Side-chain changes in a minibinder against a Macrococcus replicative helicase loader/inhibitor

The target was the replicative helicase loader/inhibitor from Macrococcus, or possibly one domain of it.

Target sequence: MDRKQVAEILKVVKELYPKFNINQTVADAWWYVLQNADYELTKAKLYEHYGTSKFEPKVSEIKMIKGVNHALLQYEEIQKEIEINRNTPIDPEKQKLIEANLKRLRGADDD

Starting binder sequence: SDSEKIERLMFRLQTSSDPNDIVEATKILRKKGWSPKEQVELFADFLNISVSSFMRLARRVATLAKSEGNEEMLEAFEFLLSQ

Structure prediction before any mutation:
């Protein structure tokens, strides 16, 4: 989301919550959080928040990311899990399965 | 030989989780008649993660490959997801 789109989100917030104050600090903070977010999904979430909560939104409550950005974050989370598990002792029964599968791969002659 | 190549790729997966190594390994294992289910179980064991976690990884890799236009990687991971 670019700064123009963030300004439009903040304008909608002010229209829905008239006591919400917009200044340069708020605009910069919201841009910092929303720069990787999707405008249309975030706007839809803002309207949903207005219909389900009586409180002004925190930017984190309405931030929405497209599926590609979400996939990248989840991919990175799974990669961290693998790195942690690489330093974890392997279950002896799993190690036996690994060795059996390696023997299966070695025992298949290349014709 | 294919047997030596697949063994090297599988050991590399224990030290790296590079999706390109999975793509190469899948090609050899398909040629040897391994089903998508058998391959997913093998990769999960070598990565020391659950099958469920591997399937989550595969879905994310497929999504990213599609967005990047990486057709070879997309095809490989869609095959693994087809179980």

All structures and binding effects described here were predicted by a model, and experiments might show otherwise.

1. The first mutant carried Ile49His, in the binder loop between helices 3 and 4, where isoleucine rested against target Ile82. It was far inferior by the score, and the starting design remained the running best. No reliable binding arrangement emerged. The polar histidine ring was probably a poor substitute for an aliphatic side chain beside the hydrophobic Ile82.

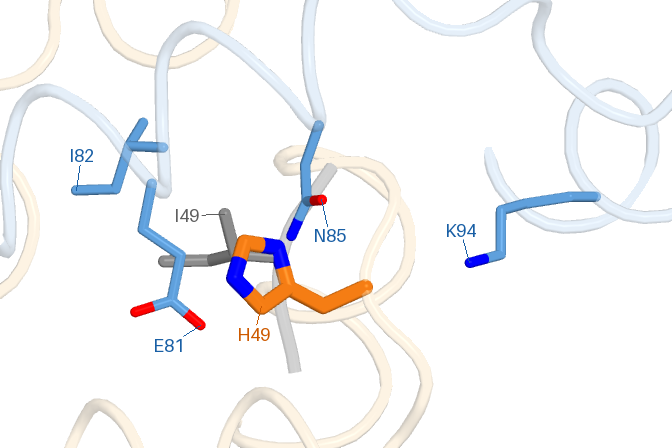
Ile49His with target Glu81, Ile82, Asn85 and Lys94, showing the old side chain in gray, the new one in orange and target residues in blue. Dashes in these pictures mark polar contacts in a single prediction; the text follows the consensus of the predictions, so the two can differ.

2. Phe46Met changed a residue in binder helix 3 that lay against target Ile98 and Leu102. The score was about level, and the change was not kept. Methionine retained the contact with Ile98 but not Leu102, while binder Met10 and Leu29 gained contacts with target Leu102 and Leu105, respectively. These hydrophobic neighbours may have compensated for the missing ring.

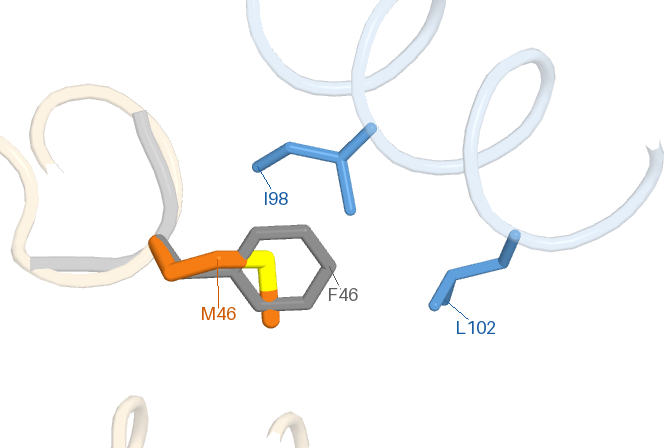
Phe46Met beside target Ile98 and Leu102.

3. Glu38Leu and Asn48Asp were made together. Binder Glu38, in helix 3, formed a salt bridge with target Arg104, while the loop residue Asn48 lay against target Asn85 and hydrogen-bonded to it and to target Lys94. The modelled interface deteriorated, and the mutant could not be placed with confidence. Leucine cannot form a salt bridge, and aspartate lacks the amide hydrogen-bond donor of asparagine, so either loss could have contributed.

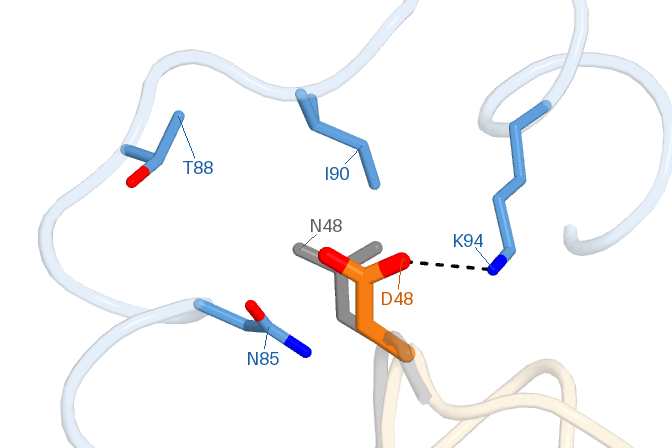
Asn48Asp with target Asn85, Thr88, Ile90 and Lys94.

4. Val61Ile enlarged a side chain in binder helix 4 that touched target Tyr75. This mutant was inferior to the running best by the score. Its position on the target was uncertain, leaving no contacts to explain the result. One possibility is that the space beside Tyr75 could not accommodate even one more carbon.

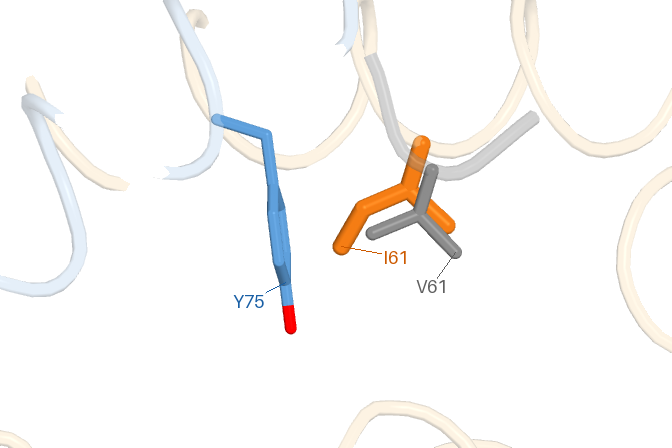
Val61Ile next to target Tyr75.

5. Ile49Glu put an acid at the binder loop position that met target Ile82. The modelled interface deteriorated, and no dependable pose was found. As with histidine, a likely cause was the loss of a well-fitting aliphatic partner for Ile82. Repulsion from nearby target Glu81 may have added to the cost.

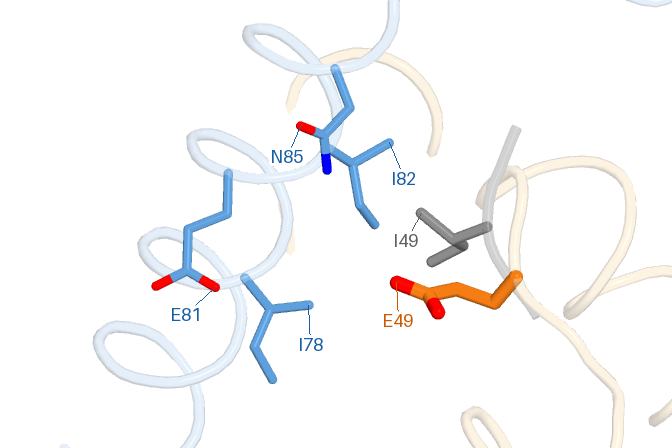
Ile49Glu among target Ile78, Glu81, Ile82 and Asn85.

6. Ser17Ile and Asn48Tyr altered two binder loops. Ser17 hydrogen-bonded to target Gln79 through both backbone and side chain and touched target Ile82, while Asn48 bonded to target Asn85 and Lys94. By the score the pair was inferior, and its binding geometry was unresolved. Both changes replaced compact polar groups with bulkier ones, which may have disrupted closely spaced hydrogen bonds, but their effects could not be separated.

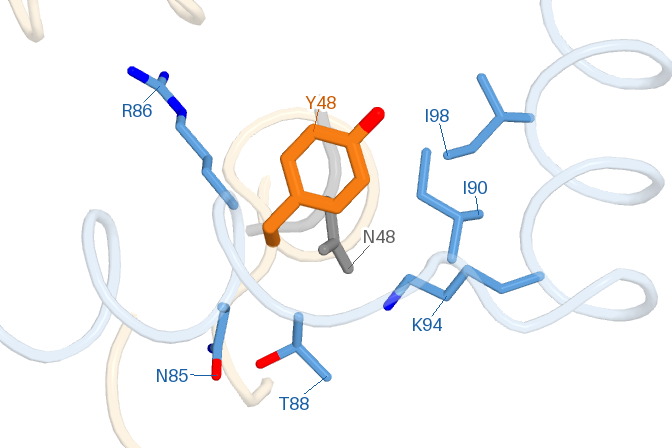
Asn48Tyr with target Asn85, Arg86, Thr88, Ile90, Lys94 and Ile98.

7. Ser17Thr and Asn48Glu placed polar side chains at the same binder positions, whose original residues bonded to target Gln79 and to target Asn85 and Lys94, respectively. The modelled interface deteriorated, with no trustworthy placement of the binder. Threonine keeps a hydroxyl but adds a methyl branch, whereas glutamate is longer than asparagine and lacks its donor group. Polarity alone was apparently insufficient at one or both sites.

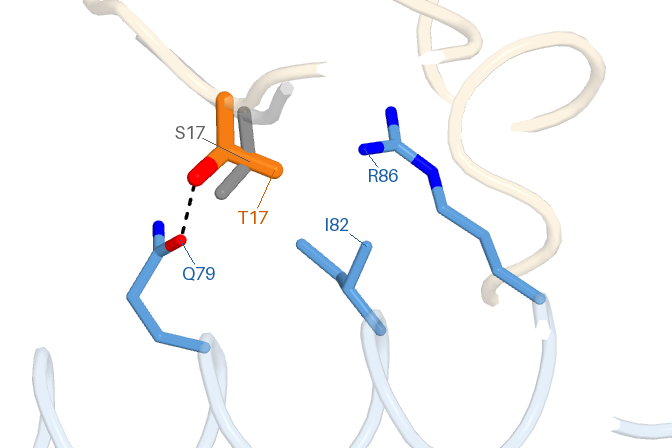
Ser17Thr beside target Gln79, Ile82 and Arg86.

8. Leu13Tyr was combined with Ile49Lys. Leu13, in binder helix 1, only grazed target Arg86, while Ile49 sat against target Ile82. The mutant proved far inferior by the score and gave no reliable complex. A charge in place of the aliphatic residue at position 49 was a plausible cause, given the histidine and glutamate results, although the tyrosine may also have contributed.

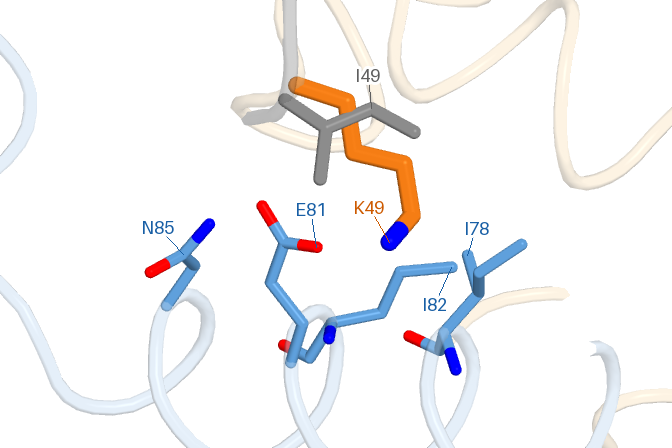
Ile49Lys, with the mutant laid onto the earlier design's pose, near target Ile78, Glu81, Ile82 and Asn85.

9. Ser17Gln lengthened the binder loop residue bonded to target Gln79, and Arg60Lys changed a helix 4 residue that lay across target Ala71, Gln74 and Tyr75 and hydrogen-bonded to Gln74. The result was inferior by the score, so the starting design was still the running best. The new contacts could not be established. Glutamine may have been too long to reproduce the serine's bonds, but the effect of lysine was not isolated.

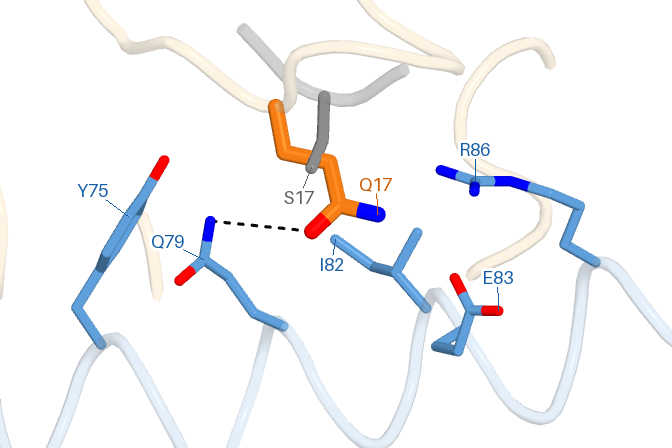
Ser17Gln with target Tyr75, Gln79, Ile82, Glu83 and Arg86.

10. Arg60Ala, made alone, shortened the binder side chain that contacted target Ala71, Gln74 and Tyr75 to a methyl group. The modelled interface improved greatly, and this mutant became the running best. Alanine touched the same target residues without the hydrogen bond to Gln74, and binder Thr63 gained a contact with target Val68. A small residue with high helix propensity probably let helix 4 settle more snugly against the target helix, a fit that a long side chain such as arginine or lysine could hinder.

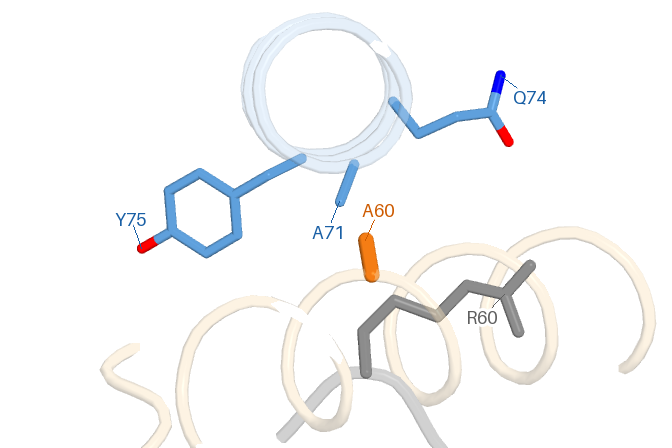
Arg60Ala facing target Ala71, Gln74 and Tyr75.

11. Ile6Ala and Asp45Ala were added to the design carrying Ala60. Ile6, in binder helix 1, contacted target Leu105, and Asp45, in helix 3, lay against target Lys94 and Ile98. The mutant was superior by the score, and both changes were carried forward. Ala6 scarcely reached Leu105, but binder Ser3 and Lys32 now packed against it, and Lys32 formed a salt bridge with target Asp109. Ala45 kept the aspartate's contacts, although binder Asn48 lost its hydrogen bond to Lys94. Removing a carboxylate beside hydrophobic Ile98 may have helped, as may the repacking around Leu105, but neither change was tested alone.

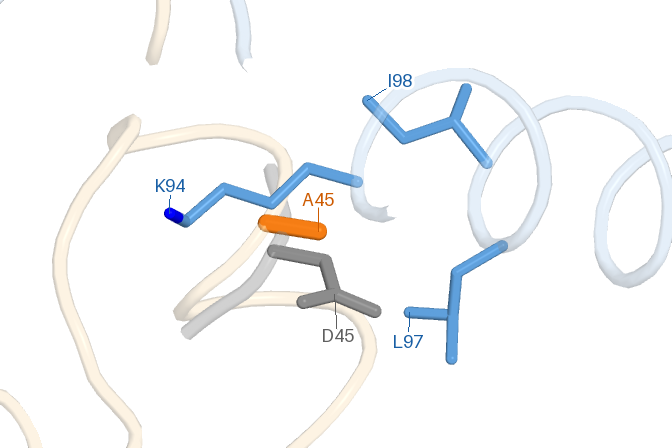
Asp45Ala with target Lys94, Leu97 and Ile98.

12. Ser16Tyr introduced an aromatic ring into the new running best, at a loop position that only brushed target Arg86. The modelled interface was of much the same quality, and serine was retained. Tyrosine made equally marginal contact with Arg86, suggesting that its extra surface found little to bind.

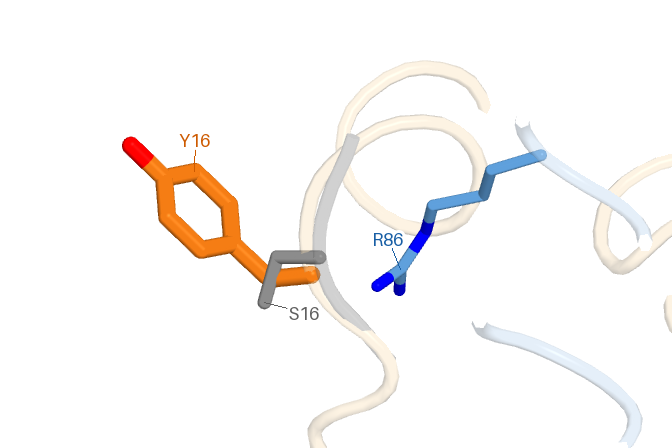
Ser16Tyr near target Arg86.

13. Pro19Val replaced a proline in binder helix 2 that leaned on target Tyr75. The score hardly moved, and the running best stood. Valine made only glancing contact with the tyrosine ring, so this particular interaction probably contributed little.

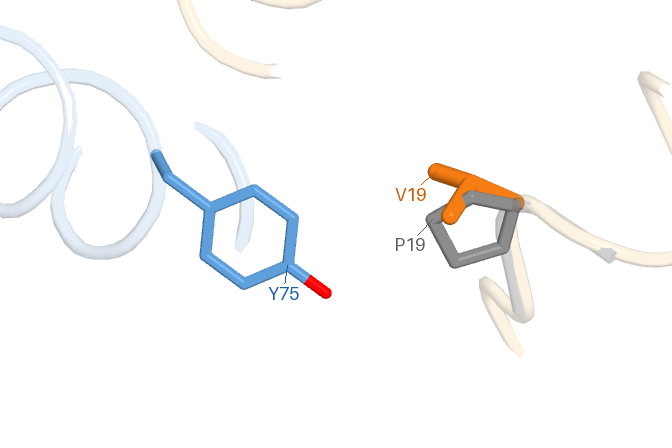
Pro19Val beside target Tyr75.

14. Ser53Thr added a methyl group to a residue in binder helix 4 that hydrogen-bonded to target Glu81. The mutant was comparable by the score and was not adopted. Threonine packed against target Ile78 in place of that bond. Binder Arg56 gained a hydrogen bond to target Gln74, while binder Ile49 lost a contact it had made with Glu81 in the running best. The gains and losses appeared to cancel.

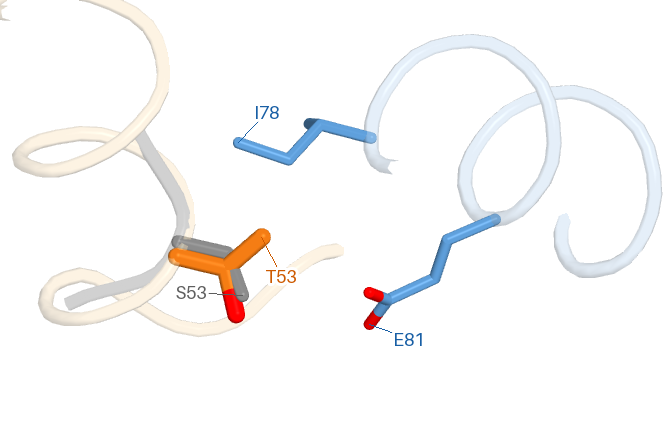
Ser53Thr with target Ile78 and Glu81.

15. Glu38Gln and Ile49Tyr were tried together. Binder Glu38 paired with target Arg104, and binder Ile49 rested on target Glu81 and Ile82. The modelled interface deteriorated, and neither change was kept. Gln38 hardly touched Arg104. Tyr49 reached target Ile78 as well as Glu81 and Ile82, and hydrogen-bonded to Glu81. However, binder Asn48 lost its packing against target Asn85, binder Ser53 its bond to Glu81, and binder Arg56 its salt bridge with target Glu77. The large ring may have won its contacts at its neighbours' expense, though the lost charge at position 38 could also explain the outcome.

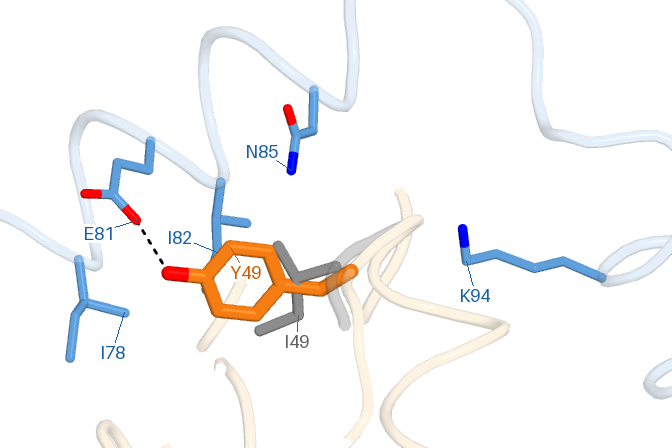
Ile49Tyr among target Ile78, Glu81, Ile82, Asn85 and Lys94.

16. Glu71Gln neutralized a residue in binder helix 5 that had no persistent contact with the target. The score was essentially unchanged, and the running best was retained. Glutamine likewise found no steady partner, so the charge at this position seemed to matter little.

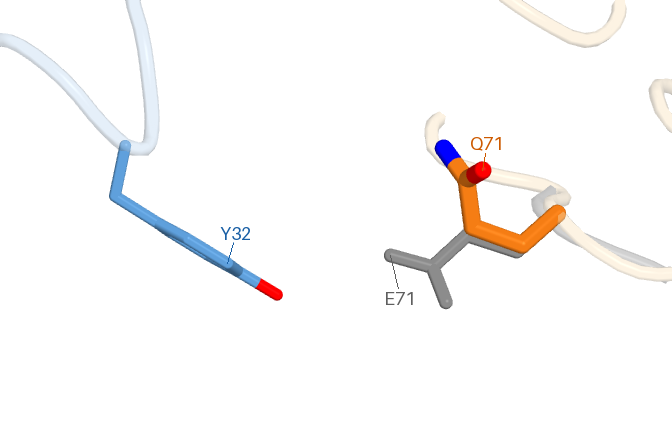
Glu71Gln shown with target Tyr32.

The best design overall was mutant 11, which carried Ile6Ala, Asp45Ala and Arg60Ala. It was far superior to the start by the score, and its interface was predicted with confidence.

Final binder sequence: SDSEKAERLMFRLQTSSDPNDIVEATKILRKKGWSPKEQVELFAAFLNISVSSFMRLARAVATLAKSEGNEEMLEAFEFLLSQ

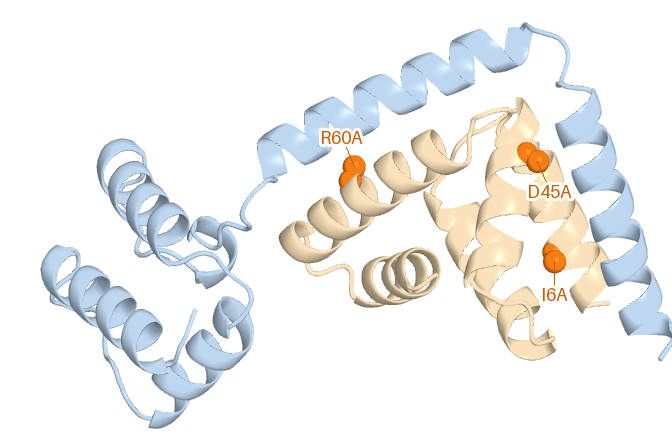
The whole final complex, with the target in pale blue, the binder in pale orange and the side chains that differ from the start as orange spheres.

The predictions favored a binder that covered the hydrophobic faces of the target's helices with closely fitting side chains. Binder Leu57, Val61 and Leu64 gathered around target Tyr75, and binder Leu47 and Ile49 met target Ile82. Binder Phe11, Trp34, Leu42 and Phe46 covered the surface formed by target Ile98, Asn101, Leu102 and Leu105, with methionine tolerated at position 46. The clearest gain came from a small residue at binder position 60, even at the price of a hydrogen bond. Alanines at positions 6 and 45 were favored as a pair.

Around this packing, the favored design kept compact polar residues at binder positions 17 and 48, bonded to target Gln79 and Asn85, and an acid at position 38 opposite target Arg104. The evidence for these preferences came only from paired changes. Binder positions 16, 19, 53 and 71 accepted the replacements tried without benefit. The predictions argued against restoring arginine at position 60, enlarging Val61 to isoleucine, or exchanging the aliphatic Ile49 for a polar or charged side chain.